User: A binder has to cover oily side chains on a protein surface while also satisfying the polar and charged groups around them. How does that play out on a bacterial HTH arsR-type domain-containing protein?

Target: MENEQVQIEEKIDYSSADQERDIETASRSLKAMSHPLRLMILCKLGEGEFSVQDIVDNVGTSQSNISQHLAILRDKGILSARKDANKVFYKVSDFKTLKLIDMMREVFCSKHN

Starting binder: QVKLTKEQQEQFYMLQLMLKFLVEYYKEEKGKSYTVGYREEDGKVILYIKNSNGKIVAEEELD

The predicted pose of the binder on its target:
Amino acid sequence: MENEQVQIEEKIDYSSADQERDIETASRSLKAMSHPLRLMILCKLGEGEFSVQDIVDNVGTSQSNISQHLAILRDKGILSARKDANKVFYKVSDFKTLKLIDMMREVFCSKHN
Amino acid sequence: QVKLTKEQQEQFYMLQLMLKFLVEYYKEEKGKSYTVGYREEDGKVILYIKNSNGKIVAEEELD
Repeated sequence: MENEQVQIEEKIDYSSADQERDIETASRSLKAMSHPLRLMILCKLGEGEFSVQDIVDNVGTSQSNISQHLAILRDKGILSARKDANKVFYKVSDFKTLKLIDMMREVFCSKHN
Repeated sequence: QVKLTKEQQEQFYMLQLMLKFLVEYYKEEKGKSYTVGYREEDGKVILYIKNSNGKIVAEEELD
């Protein structure tokens, strides 16, 4: 009785745990996006891939400040980095993450970005 | 009561809106009811999402 109930609850809890994991993951990503500079970076990137310098030129703060925020976004799994010669390029890491960012871009990325 | 810096106030506003959009997505697409709230704890502000049973399923501390 208890083992069967536990297994049923584990299957329900597994499905609920998957759902809660998805919400937790999305919440963590949204928290990482909840900074003015990080939002500006994400608005610039969109579906594209850009060098650190391209991002700095668009956003308008120091390279060290941009690099710090890019590292935060990379470490959180939102961006991926690729080295090519002496440049580092960033893009949104995967399609699911891009869908989340697109939702946020509709709310926060004005036509000025 | 916690005093937020201007930067933290901006983050709170942005994150609260983002979490409310996430909750509305789940309501519209999954038929699941969640709520967004916050609490103060040890001089910190924490935003959270609760499910219909009152369980916190996600929480994020302001920077």

Reply: The site is mostly helical, with leucines and methionines among acidic and basic residues. The 63-residue minibinder meets it mainly through its first helix and third strand. All structures and binding outcomes here come from computation rather than measurement. Each design is compared with the baseline, the best design so far.

User: What happens with binder edits glutamate 10 to tyrosine and leucine 22 to glutamine?

Reply: The pair is predicted to diminish binding sharply. No reliable pose emerges, so only the old contacts are known: Glu10 grazes target Pro36, and Leu22 rests on target Ala26 and Leu30. Burying a polar amide on that oily patch is a plausible cost.

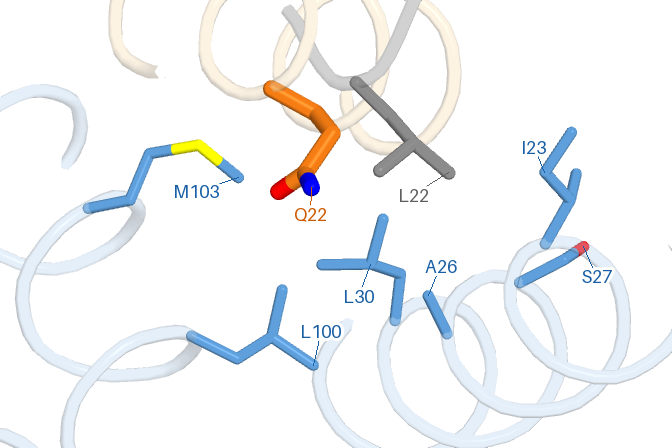
Leucine 22 to glutamine, laid onto the baseline pose near target Ala26 and Leu30, with the old side chain gray, the new one orange and target residues blue. These views use one predicted model apiece and draw its polar contacts as dashes; some don't hold up in repeat predictions, and the text doesn't count them.

User: How about phenylalanine 21 to tryptophan with aspartate 63 to serine?

Reply: Predicted binding diminishes. Trp21 keeps the phenylalanine's contacts with target Met103 and Val107 and adds Met104, but Ser63 gives up the salt bridge to target Lys31. The lost charge pairing may outweigh the extra packing, or the larger ring may fit poorly.

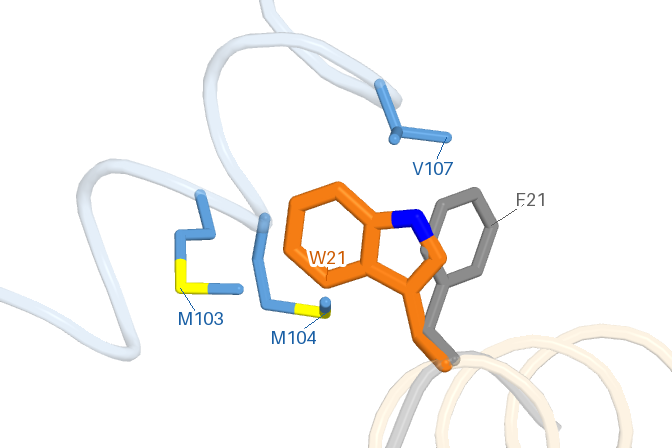
Phenylalanine 21 to tryptophan, beside target Met103, Met104 and Val107.

User: And phenylalanine 21 to leucine with alanine 58 to isoleucine?

Reply: These edits are predicted to diminish binding. Leu21 retains target Met103 and Val107, while Ile58 reaches beyond target Glu24 to Ser27. Binder Tyr26 gains a hydrogen bond to the target Ile23 backbone, but binder Glu60 loses its packing on target Ser27 and all contact with Arg28. The bulkier isoleucine may be displacing it.

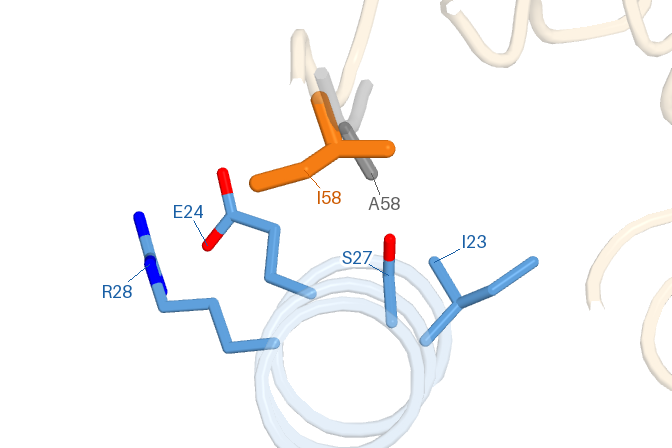
Alanine 58 to isoleucine, near target Glu24, Ser27 and Arg28.

User: What of glutamate 29 to lysine and lysine 30 to tyrosine?

Reply: Together they are predicted to boost binding, and this design becomes the baseline. Neither old residue has a steady target contact. Tyr30 now lies against target Tyr14, while Lys29 sits near the like charge of target Lys99. The aromatic contact seems the likelier benefit, though the edits are not separated.

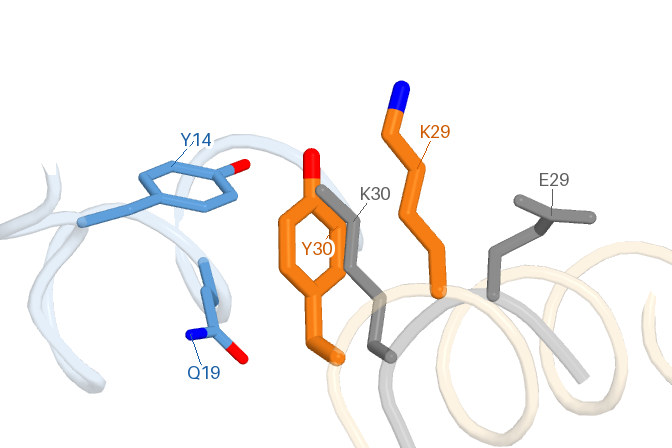
Lysine 30 to tyrosine and glutamate 29 to lysine, with target Tyr14 and Gln19.

User: Suppose methionine 14 goes to glutamate and leucine 22 to phenylalanine?

Reply: Binding is expected to diminish. Met14 nestles among target Ser34, His35, Pro36, Leu39 and Phe108, whereas Glu14 only brushes Ser34 and His35. Phe22 adds target Ile23, Leu100 and Met103 to the leucine's contacts, but that apparently cannot offset putting a charge at a largely hydrophobic spot.

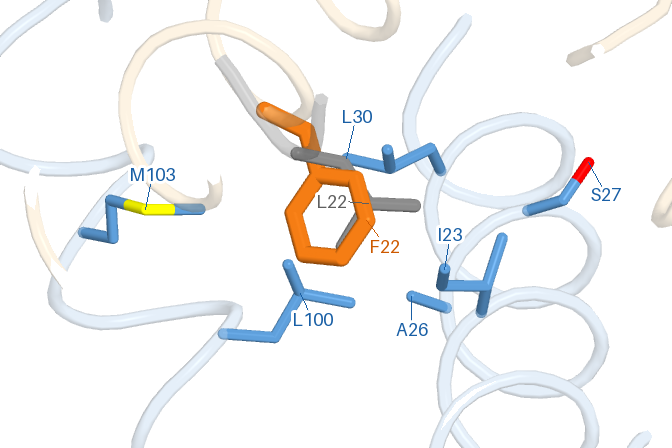
Leucine 22 to phenylalanine, among target Ile23, Ala26, Leu30, Leu100 and Met103.

User: What about leucine 15 to phenylalanine with glutamate 60 to proline?

Reply: The prediction is diminished binding. Phe15 keeps target Leu30 and Lys31 and adds Ser34, though binder Gln11 loses its hydrogen bond to that serine. Pro60 still lies against target Ser27, Arg28 and Lys31, but lacks the glutamate's hydrogen bonds to Ser27 and the Arg28 backbone. Those polar links probably matter.

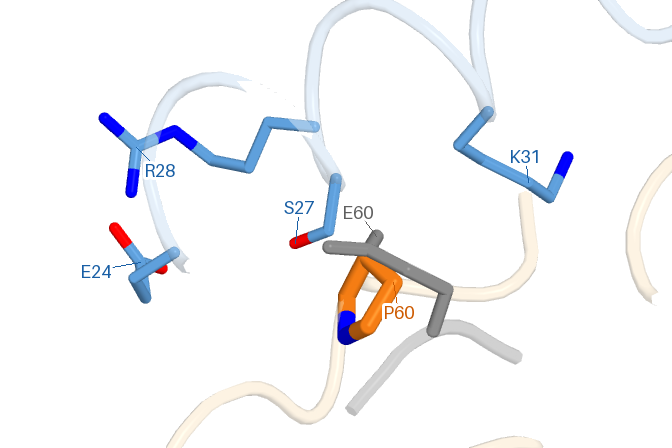
Glutamate 60 to proline, facing target Ser27, Arg28 and Lys31.

User: And tyrosine 25 to alanine plus tyrosine 26 to tryptophan?

Reply: This design is predicted to diminish binding. Ala25 loses a faint contact with target Lys99. Trp26 keeps target Ile23 and adds Asp22, trading a hydrogen bond with target Tyr14 for one with the Gln19 backbone. Other contacts shift, and binder Met14 leaves target Leu39, suggesting that the helix sits differently.

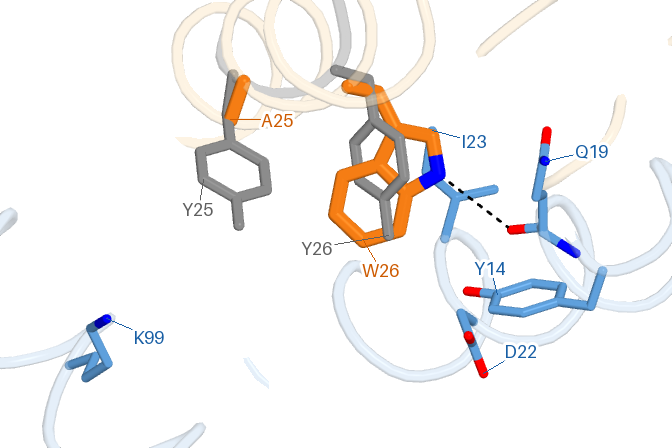
Tyrosine 26 to tryptophan and tyrosine 25 to alanine, with target Tyr14, Gln19, Asp22, Ile23 and Lys99.

User: How do tyrosine 30 to proline and aspartate 42 to asparagine fare?

Reply: They are predicted to diminish binding greatly, and the complex cannot be placed with confidence. Asp42 has no steady target contact to lose. Proline removes the ring that meets target Tyr14 and, lacking a backbone amide hydrogen, may also disrupt the binder's helix.

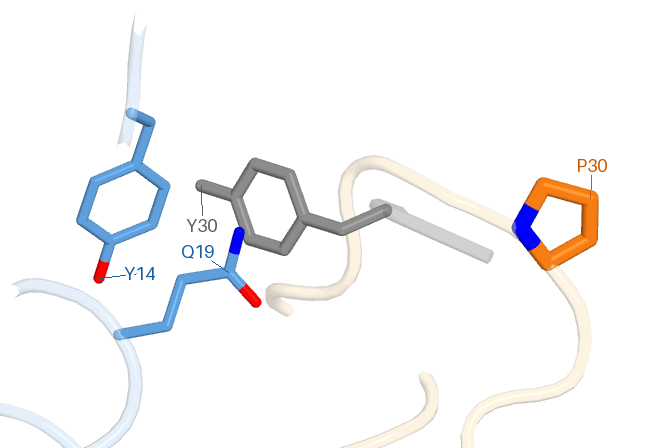
Tyrosine 30 to proline, laid onto the baseline pose near target Tyr14 and Gln19.

User: What about valine 57 to tyrosine and glutamate 60 to tryptophan?

Reply: Predicted binding diminishes steeply, again without a trustworthy pose. In the baseline, Val57 touches target Glu20, and Glu60 hydrogen-bonds to target Ser27 and Arg28. Large aromatic rings could crowd the strand away from this polar face.

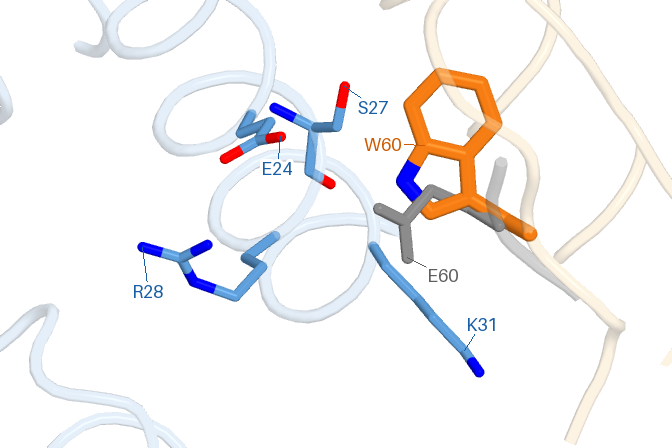
Glutamate 60 to tryptophan, with target Glu24, Ser27, Arg28 and Lys31.

User: And leucine 15 to methionine with leucine 19 to serine?

Reply: These are expected to diminish binding severely. Met15 keeps target Lys31 but loses Leu30, and Ser19 drops the leucine's packing on target Ser27, only skimming Leu30. Binder Gln11 and Glu60 also lose their hydrogen bonds to target Ser34 and Ser27, respectively. Thinner packing in the middle may loosen the surrounding contacts.

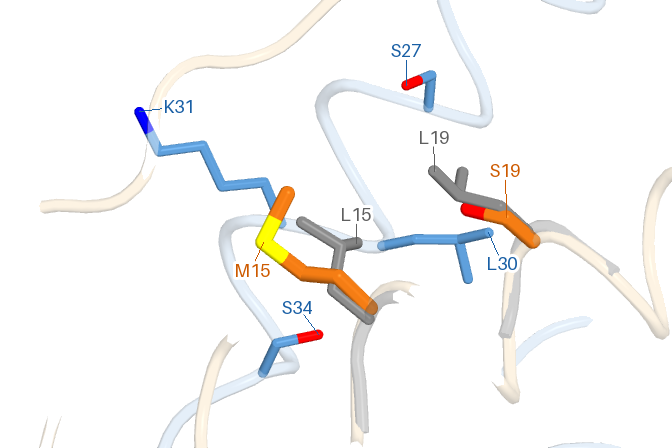
Leucine 15 to methionine and leucine 19 to serine, near target Ser27, Leu30, Lys31 and Ser34.

User: What follows from glutamine 11 to glutamate and leucine 22 to aspartate?

Reply: Binding is predicted to diminish markedly, with no dependable pose. Gln11 hydrogen-bonds to target Ser34 in the baseline, and Leu22 covers target Ala26 and Leu30. Burying aspartate there would mean stripping water from a charge, a likely penalty that echoes the glutamine design.

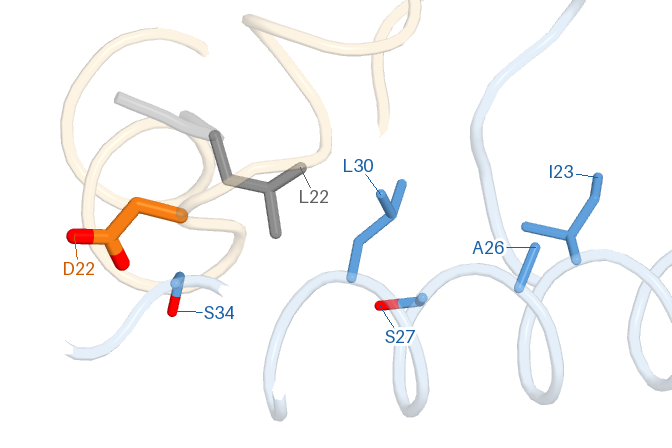
Leucine 22 to aspartate, near target Ile23, Ala26 and Leu30.

User: How about phenylalanine 21 to methionine and glutamate 61 to proline?

Reply: The combination is predicted to boost binding and becomes the baseline. Phe21 lies on target Met104 and Val107, and Met21 on Met103 and Val107. Position 61 keeps its backbone hydrogen bond to target Lys31. Such similar contacts do not explain the gain, though methionine may adapt better to the surface, or proline may stiffen the strand's end.

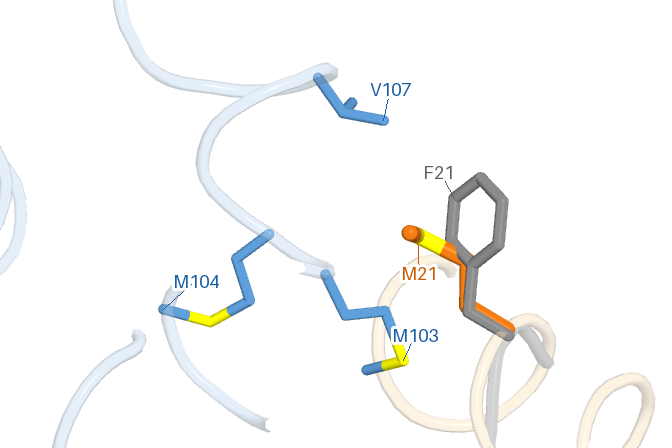
Phenylalanine 21 to methionine, against target Met103, Met104 and Val107.

User: And leucine 15 to tyrosine with tyrosine 34 to tryptophan?

Reply: Predicted binding is essentially unchanged, so the baseline stays. Tyr15 keeps the leucine's packing, adds target Ser34 and hydrogen-bonds to target Ser27, while binder Glu60 loses that serine. Trp34 extends from target Ile23 to Gln19 and Glu20. The gains at Ser27 seem to replace existing contacts.

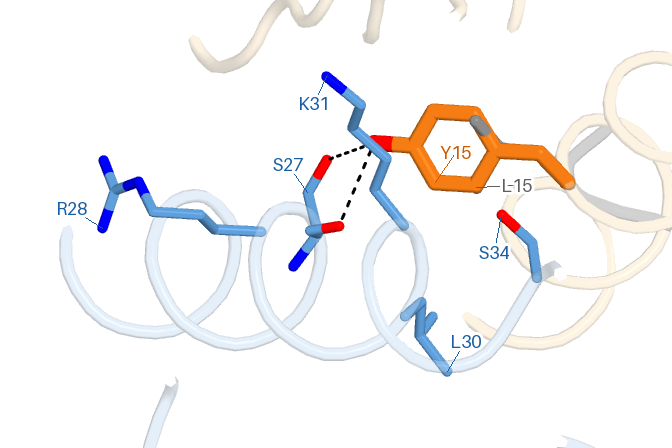
Leucine 15 to tyrosine, among target Ser27, Leu30, Lys31 and Ser34.

User: What if leucine 15 to tyrosine comes with tyrosine 26 to valine?

Reply: Binding is predicted to hold about level, and neither edit is kept. Tyr15 again takes target Ser27 from binder Glu60, which also loses its bond to target Arg28 but gains a salt bridge to Lys31. Val26 keeps target Gln19 and Ile23 without the hydrogen bond to Tyr14, hinting that this bond is dispensable.

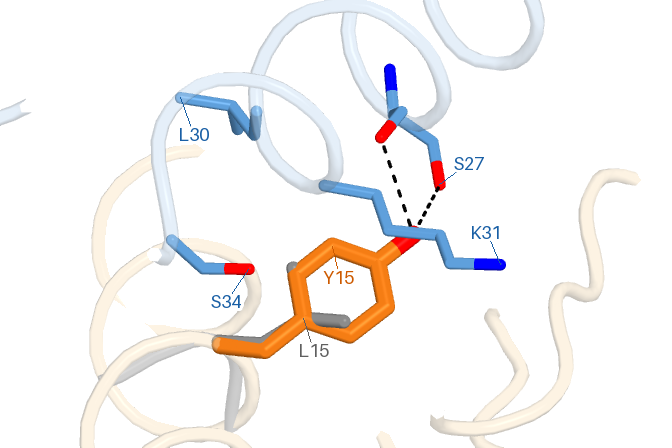
Leucine 15 to tyrosine, beside target Ser27, Leu30 and Lys31.

User: What about methionine 14 to leucine and tyrosine 26 to phenylalanine?

Reply: A boost in binding is predicted, making this the baseline. Leu14 keeps all the methionine's contacts, including target Pro36, Leu39 and Phe108. Phe26 still meets target Gln19 and Ile23, and packs against Tyr14 instead of hydrogen-bonding to it. Binder Gln11 loses its bond to target Ser34, so better hydrophobic fit may be responsible, from either edit or both.

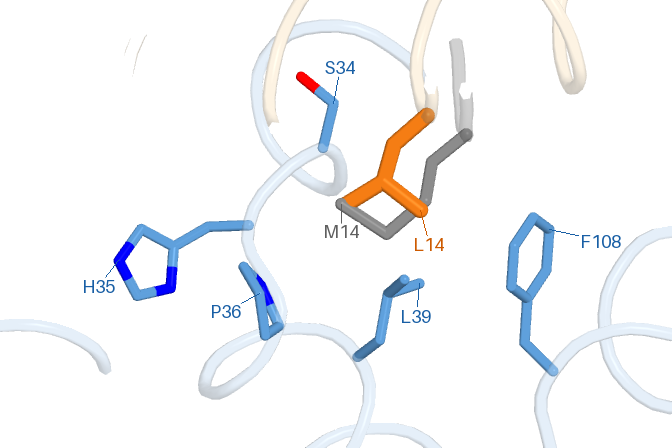
Methionine 14 to leucine, among target Ser34, His35, Pro36, Leu39 and Phe108.

User: And valine 57 to isoleucine with glutamate 60 to lysine?

Reply: This pair is predicted to diminish binding strongly. Ile57 adds target Ile23 and Lys60 forms a salt bridge with target Glu24, but the hydrogen bonds to target Ser27 and Arg28 disappear, as does binder Lys55's salt bridge with target Glu20. A positive charge beside target Arg28 and Lys31 is probably unfavorable too.

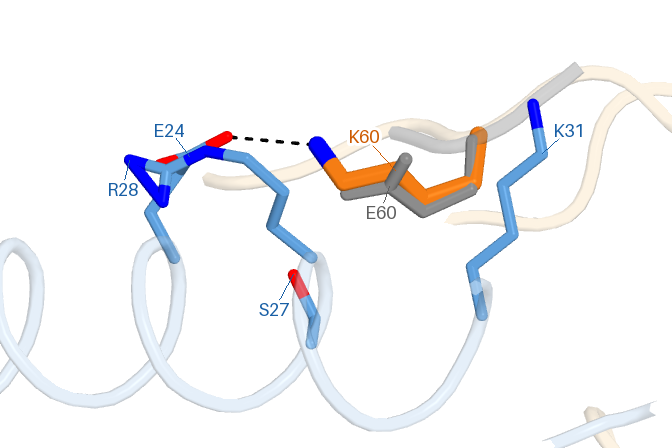
Glutamate 60 to lysine, with target Glu24, Ser27, Arg28 and Lys31.

User: How do glutamine 11 to serine and glutamate 60 to serine compare?

Reply: Expected binding diminishes a great deal. Ser11 turns a glancing contact into a hydrogen bond with the target Ser34 backbone, and binder Glu7 gains one with target His35. Ser60, however, only grazes target Ser27 and Lys31, and seems too short to replace the glutamate's bonds and packing.

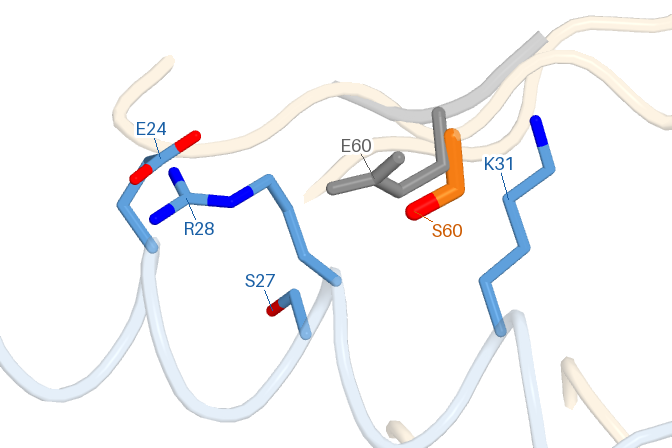
Glutamate 60 to serine, facing target Ser27, Arg28 and Lys31.

User: What about tyrosine 30 to methionine and aspartate 63 to tyrosine?

Reply: The edits are predicted to diminish binding substantially. Met30 loses target Tyr14 and hardly reaches Gln19, while Tyr63 forfeits the salt bridge with target Lys31. Binder Leu15 also slips off target Leu30. Contacts weaken at both ends of the interface, and either loss could contribute.

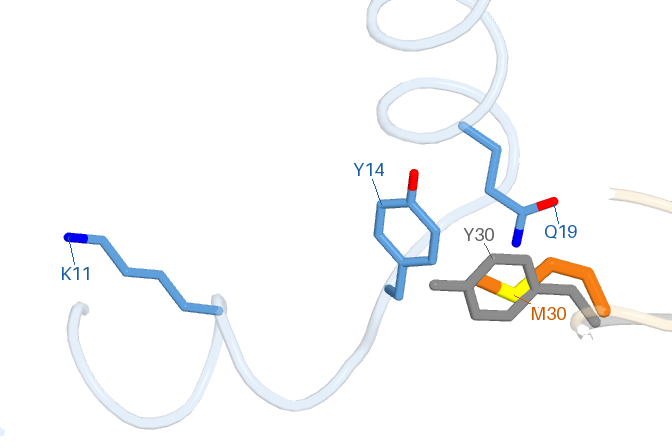
Tyrosine 30 to methionine, near target Tyr14 and Gln19.

User: Which design is best overall?

Reply: The one carrying Leu14, Met21, Phe26, Lys29, Tyr30 and Pro61. Its modelled interface is confident, and it is predicted to bind far better than the start.

Final binder: QVKLTKEQQEQFYLLQLMLKMLVEYFKEKYGKSYTVGYREEDGKVILYIKNSNGKIVAEEPLD

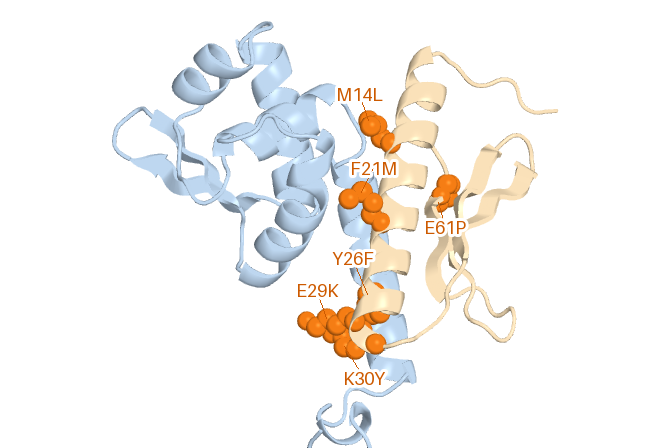
The whole final complex, with the target pale blue, the binder pale orange and side chains that differ from the start as orange spheres.

User: So what does this target want from a binder?

Reply: The predictions favor a hydrophobic helix face with polar contacts alongside, although paired edits leave individual contributions uncertain. Binder Leu14, Leu15, Leu17, Met18, Leu19, Met21 and Leu22 cover the surface around target Leu30, Leu39, Met103, Met104, Val107 and Phe108. Aromatic rings at binder positions 26 and 30 suit the area around target Tyr14 and Gln19.

On the polar side, they favor binder Glu60 hydrogen-bonding to target Ser27 and Arg28, Asp63 pairing with target Lys31, and Lys55 with target Glu20. Every design replacing Glu60 or Asp63 is predicted to diminish binding.

They disfavor polar or charged side chains at binder positions 14, 19 and 22, proline in the helix at 30, and extra bulk along the third strand at the expense of its polar contacts.